# Substitutions in a nanobody designed against a YchJ family protein

The target is a YchJ family metal-binding protein from an unclassified Thiomicrorhabdus, and the sequence may represent just one domain.

Target sequence: MIDEQECDCGSGKSFTECCGPILAGKKVAESAEALMRSRYCAFKRKNESYLLASWANETRPESIEFTPDLEWVKLQINGRKMGRKKDSEGWVTFVAHYRMGQSGLTGYLHEKSYFRKEADGLWRYVDGEVKSS

Starting nanobody (VHH) sequence: QVQLQESGGGLVQAGGSLRLSCAASGNLNQIVFMGWYRQAPGKEREFVAGILLPDPALADSVKGRFTISRDNAKNTVYLQMNSLKPEDTAVYYCAAIDIRNQKTYWGQGTQVTVSS

Backbone model:
Amino acid sequence: MIDEQECDCGSGKSFTECCGPILAGKKVAESAEALMRSRYCAFKRKNESYLLASWANETRPESIEFTPDLEWVKLQINGRKMGRKKDSEGWVTFVAHYRMGQSGLTGYLHEKSYFRKEADGLWRYVDGEVKSS
Amino acid sequence: QVQLQESGGGLVQAGGSLRLSCAASGNLNQIVFMGWYRQAPGKEREFVAGILLPDPALADSVKGRFTISRDNAKNTVYLQMNSLKPEDTAVYYCAAIDIRNQKTYWGQGTQVTVSS
């Protein structure tokens, strides 16, 4: 089993104590940061249904075509603005590192992501601003 | 809306050379990777070469024989294929990747056939 596996989001917690219950629908993300971390894990695991469900309706794609040959390897949260339990919106700035499988090329995505707590009480990803690398 | 147009495929004798071109158009400001994949009949699509700004990479099986380059003014990526072998026979696809949105744009494919 993977019950001792550290969560891929880099929180320092085990998967079962961090993003696992959120991806499984047993808990909801209670902050923009928690949602961001869960979505990173969902991307790494190619969990389309979670990604679409956690996306705001007006920006949600109809489907996700996961990038072939790409592996997410590390997430670093660099900043937060609002996005706590009492807030209705929030921003999370992060760097997500990736590796192109067979080539060994590495790169990173630097993004300031915008999140909103919607009328149903759930945080959703709205959009993001990509920072130049 | 990104469109990719491949050219330069064809039939070539083993040991010969071909140069593939992939011209990109549309909204390119989110594209971080352009490169080539190939697919032989009955096989999965496999990586050949790519440029992830600014670094090029090549699959091990083609190192020393293929090179990849990019003309940023023309938004075009070239694959120079030298010392071609029958096992290089495949449909070659250009790909452009928007990593933020997990979107891969593909060209139509161009057939490369290497006769022995």

The site on the target is built largely from strands, which carry residues such as Leu70, Trp72, Tyr98, Leu105, Leu109, Glu111 and Tyr125. Loops, including the stretch from Ile64 to Thr67, and the helical residue Phe43 complete it. Residues are numbered sequentially along each chain, so the nanobody's numbers follow no antibody scheme.

All structures and binding outcomes here come from computation, and none has been measured. Each mutant is made from, and compared with, the best design up to that point, called the reference. The first reference is the starting nanobody, which the model cannot place reliably on the target.

## Mutant 1: G50V, I97T and I99M

G50V adds a branched side chain in the binder's CDR2, while I97T and I99M replace isoleucines in CDR3. With no reliable pose, the original residues have no known partners.

The mutant is expected to be a weaker binder, and the reference stays. Its position on the target is also uncertain, so contacts offer no explanation, and no single substitution can be blamed.

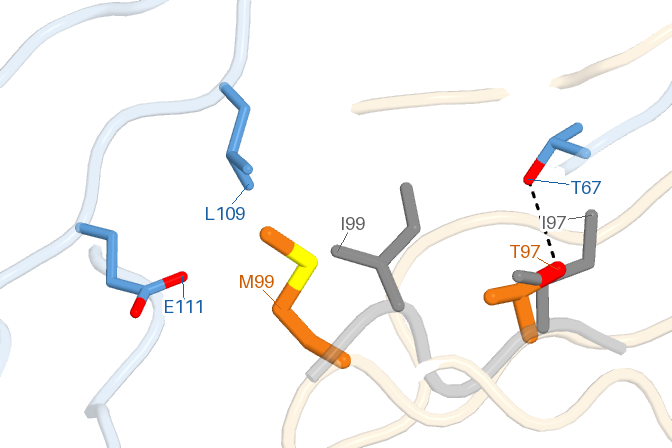
I99M and I97T near target Thr67, Leu109 and Glu111, with the old binder laid onto the new pose, old side chains in gray, new ones in orange and target residues in blue. Here and below, any dashes link polar atoms that lie close in one sampled model; the description keeps to bonds found in a majority of the models.

## Mutant 2: I99V

This substitution shortens the binder's Ile99, which has no established contacts, by one carbon while keeping its branched shape.

By the model, the mutant is far more likely to bind, and it becomes the reference. A well-defined complex appears, with Val99 nestled against target Leu70, Trp72 and Tyr98. These residues form a hydrophobic patch that probably has room for valine but accommodates longer side chains poorly.

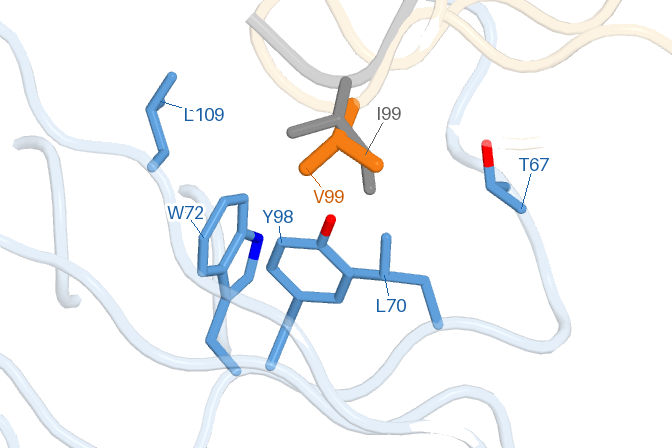
I99V beside target Thr67, Leu70, Trp72, Tyr98 and Leu109.

## Mutant 3: R100I

Binder Arg100, in CDR3, lies against target Leu109 and Val130, forms a salt bridge with Glu111 and hydrogen-bonds to Tyr125. R100I replaces it with a shorter, nonpolar residue.

The modelled interaction gets weaker, so Arg100 is kept. Ile100 rests on target Leu109 and Glu111, and binder Val99 now reaches Leu109 too, but the salt bridge and hydrogen bond are gone. The extra packing apparently cannot replace arginine's charged, hydrogen-bonding tip.

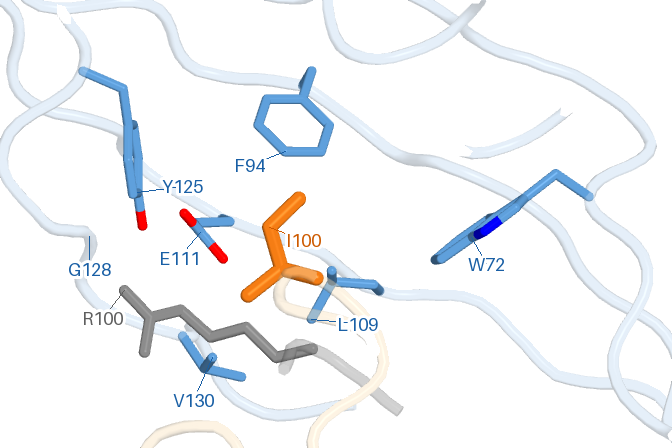
R100I among target residues including Leu109, Glu111, Tyr125 and Val130.

## Mutant 4: I51T

Ile51, in the binder's CDR2, only grazes target Leu105. Threonine is similarly branched but smaller and more polar.

The substitution is computed to be strongly unfavorable and is dropped. The model no longer settles on a pose, which so marginal a contact does not explain. Isoleucine here commonly faces the nanobody's own core, so it may be supporting the shape of CDR2.

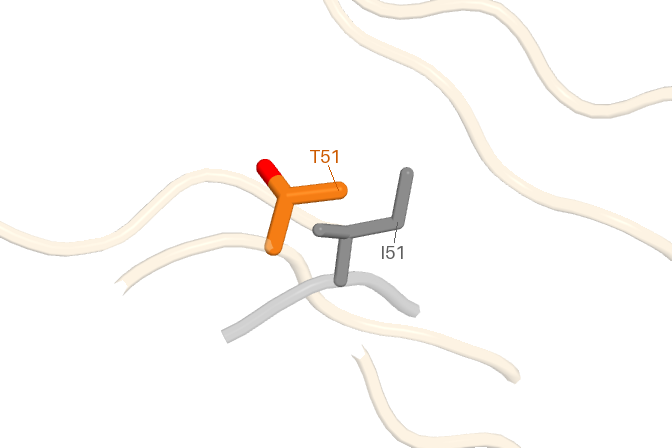
I51T, with no target residue close enough to be drawn.

## Mutant 5: V99Y

V99Y puts a large aromatic ring where binder Val99 meets target Leu70, Trp72 and Tyr98.

This mutant is expected to be a much weaker binder, and Val99 stays. No dependable complex is found. Taken with the isoleucine of the starting design, the result suggests that the space is tightly limited, even though its aromatic lining might seem to invite another ring.

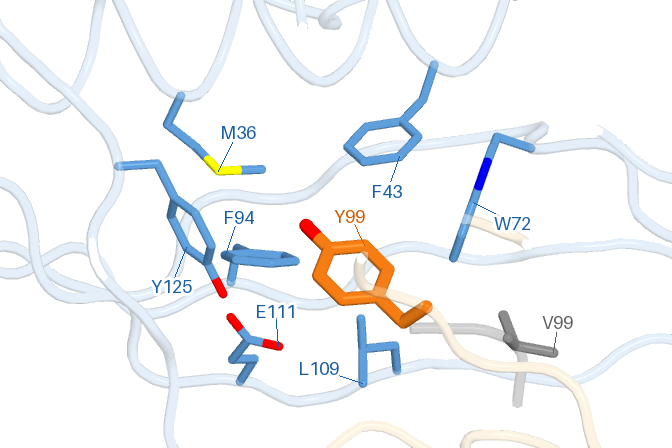
V99Y with target residues including Phe43, Trp72, Phe94, Leu109 and Tyr125.

## Mutant 6: L52T, R100K and Q102M

In the reference, binder Leu52 sits on target Tyr98, Leu105 and Thr106, and Arg100 makes its polar links to Glu111 and Tyr125. Binder Gln102 touches target Phe43 and Phe66 and hydrogen-bonds to the backbone of Thr67.

The triple mutant is less likely to bind, by the model, and none of it is carried forward. Its pose is uncertain. Threonine offers less hydrophobic surface, lysine keeps the charge but loses arginine's broad hydrogen-bonding group, and methionine lacks glutamine's amide. Any of these could contribute.

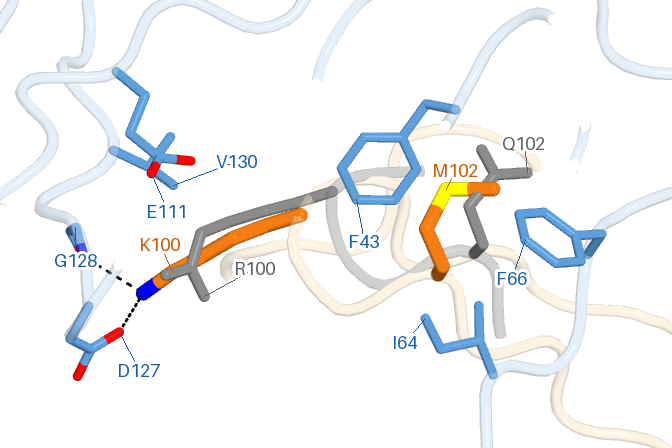
R100K and Q102M near target Phe43, Phe66, Glu111, Asp127 and Val130.

## Mutant 7: F33Y

Phe33, in the binder's CDR1, makes only glancing contact with target Leu105. F33Y adds a hydroxyl to the ring.

The modelled interaction gets stronger, and this mutant becomes the reference. Tyr33 lies more fully against Leu105. No hydrogen bond to the target appears, so the likely benefit is a better-seated ring.

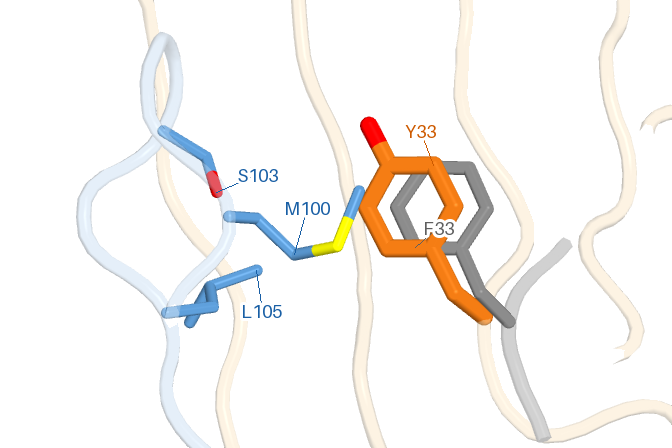
F33Y beside target Met100, Ser103 and Leu105.

## Mutant 8: L52I, I97V and Q102D

Binder Leu52 now contacts target Tyr98, Leu105 and Gly107, while Ile97 leans on Thr67. Binder Gln102 touches target Phe43 and hydrogen-bonds to the Thr67 backbone. L52I and I97V are conservative, whereas Q102D shortens a side chain and adds a negative charge.

Together they are computed to be favorable, and all three enter the reference. Ile52 retains target Tyr98 and Leu105, and Val97 retains Thr67. Asp102 leaves Phe43 but keeps a hydrogen bond to the Thr67 backbone, rests against Phe66 and pairs with it backbone to backbone.

Elsewhere, binder Gln30 gains contact with target Val130, Tyr33 with Met100, and Thr104 hydrogen-bonds to Thr67. A backbone hydrogen bond between binder Phe47 and the target's own Gln102 is lost. CDR3 may fit the target loop more closely, but no one substitution can be credited.

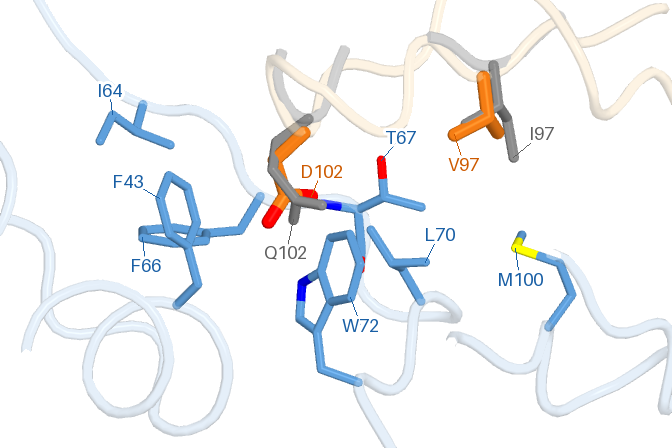
Q102D and I97V with target residues including Phe43, Phe66, Thr67 and Leu70.

## Mutant 9: P56T

Pro56, in the binder's CDR2, just brushes target Leu105. Threonine removes proline's constraint on the backbone.

Predicted binding is essentially unchanged, and the reference keeps Pro56. Thr56 makes the same faint contact, suggesting that this position contributes little to the interface.

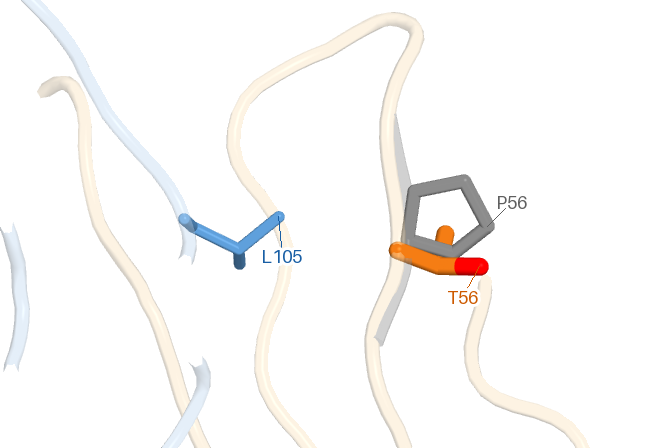
P56T beside target Leu105.

## Mutant 10: A57S

The methyl group of binder Ala57, in CDR2, fits against target Ser103 and Leu105. A57S adds a hydroxyl.

The mutant is about as likely to bind, by the model, so Ala57 remains. Ser57 preserves the packing and adds a hydrogen bond to the backbone of target Ser103. That bond may only repay the cost of taking the hydroxyl out of water.

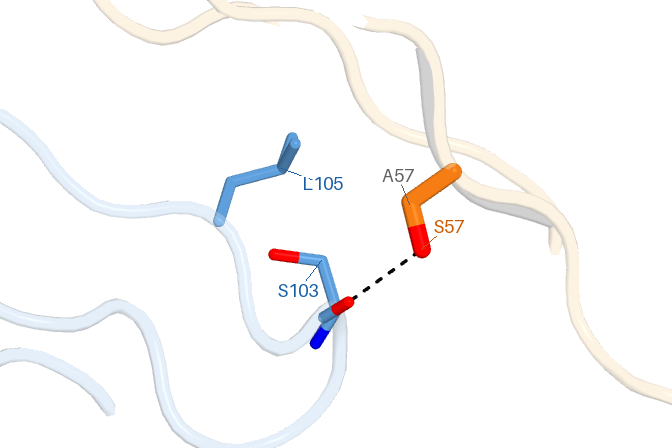
A57S beside target Ser103 and Leu105.

## Mutant 11: A57W

A57W places a bulky indole ring where binder Ala57 meets target Ser103 and Leu105.

The modelled interaction gets much weaker, and the reference is unchanged. The nanobody loses its defined placement. A space that accepts alanine or serine is probably too small for tryptophan.

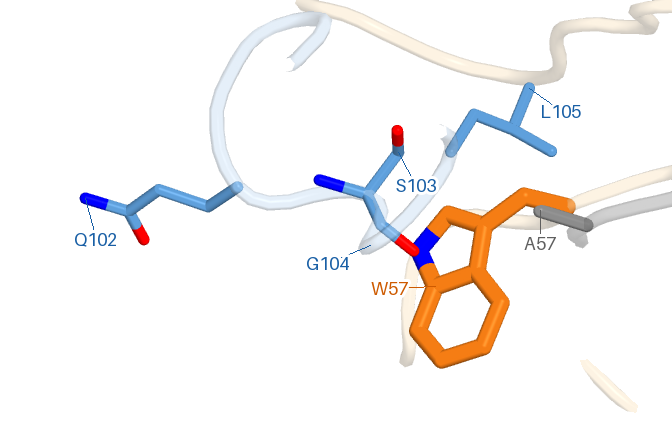
A57W near target Gln102, Ser103, Gly104 and Leu105.

## Mutant 12: N29G

Asn29, in the binder's CDR1, has no consistent partner on the target. N29G removes its side chain.

The substitution is computed to be roughly neutral and is not adopted. Gly29 likewise makes no lasting contact. Binder Gln30 gains a hydrogen bond to target Ser133, while binder Lys103 exchanges its salt bridge with target Glu65 for simple packing. These shifts may offset each other.

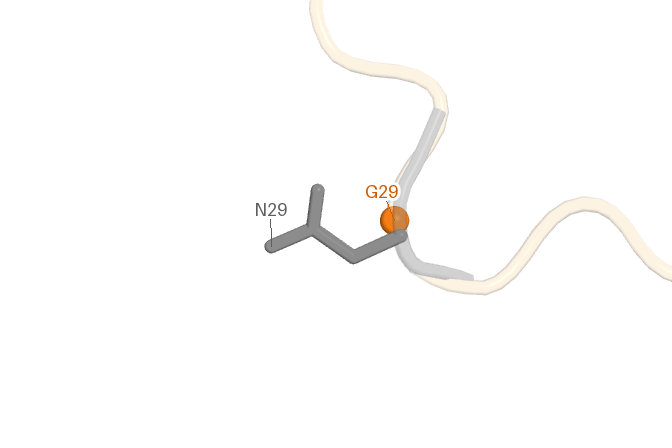
N29G, with no target residue near enough to be shown.

## Mutant 13: G50F

Binder Gly50, in CDR2, lies just within reach of target Leu105. G50F introduces an aromatic side chain where there was none.

By the model, this mutant is far less likely to bind, and Gly50 is retained. No convincing pose emerges. Glycine may leave room for the target to approach, and a ring could block that approach or displace neighboring binder residues.

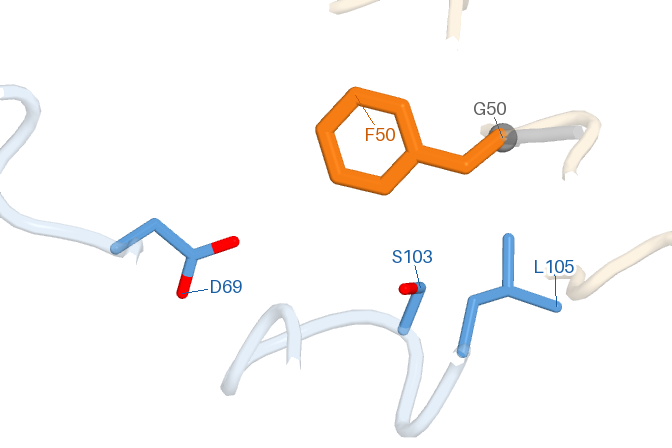
G50F near target Asp69, Ser103 and Leu105, with the mutant laid onto the reference's pose.

## Mutant 14: G50Y

G50Y replaces the same binder glycine, lightly touching target Leu105, with a ring that can also hydrogen-bond.

The result is expected to be a much weaker binder, so the reference stands. Again the model cannot place the nanobody. Since both rings fare alike, bulk is the likely cause. The earlier mutant containing G50V is consistent with this, though it does not isolate the effect.

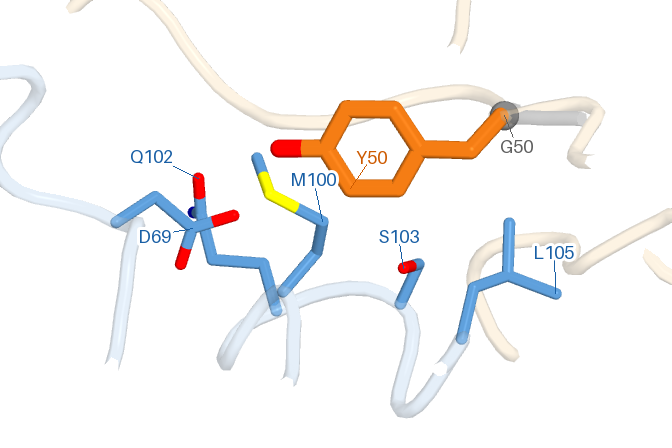
G50Y near target Asp69, Met100, Gln102, Ser103 and Leu105, with the mutant laid onto the reference's pose.

## Mutant 15: A57I

A57I gives binder Ala57, which sits against target Ser103 and Leu105, a branched aliphatic side chain.

This substitution is computed to be highly unfavorable and is discarded. The complex becomes poorly defined. Isoleucine might suit a leucine neighbor chemically, but the results with alanine, serine and tryptophan likewise point to size as the constraint.

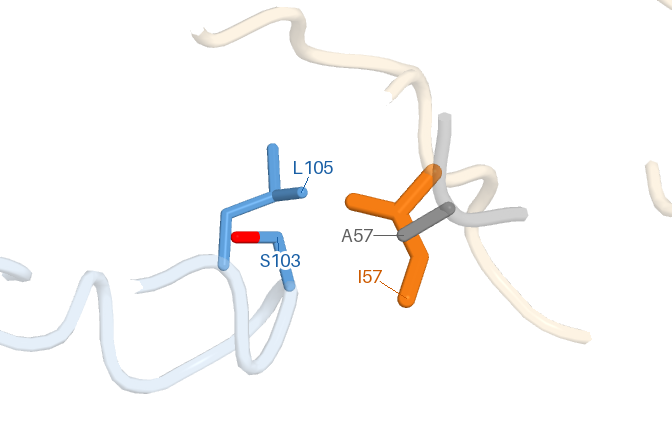
A57I beside target Ser103 and Leu105.

## The resulting design

The best design is mutant 8, carrying F33Y, L52I, I97V, I99V and Q102D. It has a confidently predicted interface and is expected to be a far stronger binder than the starting nanobody.

Final nanobody sequence: QVQLQESGGGLVQAGGSLRLSCAASGNLNQIVYMGWYRQAPGKEREFVAGIILPDPALADSVKGRFTISRDNAKNTVYLQMNSLKPEDTAVYYCAAVDVRNDKTYWGQGTQVTVSS

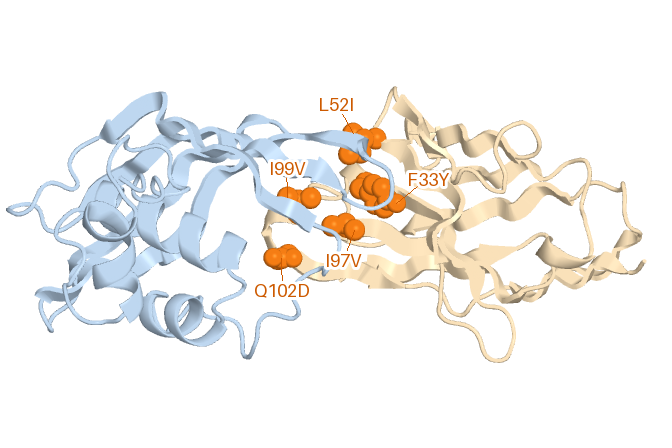
The whole final complex, with the target in pale blue, the binder in pale orange and side chains that differ from the start as orange spheres.

## What this target wants from a binder

The predictions favor an interface centered on CDR3. Binder position 99 calls for a small, branched hydrophobic residue, with valine fitting against target Leu70, Trp72 and Tyr98. At position 100 they favor arginine, which in the final model pairs with target Glu111 and hydrogen-bonds to Tyr125 and the Gly128 backbone. Along the target loop from Glu65 to Thr67, binder Val97 provides packing, Asp102 and Thr104 provide hydrogen bonds, and Lys103 forms a salt bridge, although their individual worth is untested.

Around target Leu105, the predictions favor tyrosine at binder position 33, an aliphatic residue at 52, glycine at 50, and alanine or serine at 57. Binder positions 29 and 56 appear more tolerant. The changes to avoid are rings at 50, bulky side chains at 57, residues larger than valine at 99, loss of arginine's polar tip at 100, and threonine in place of Ile51.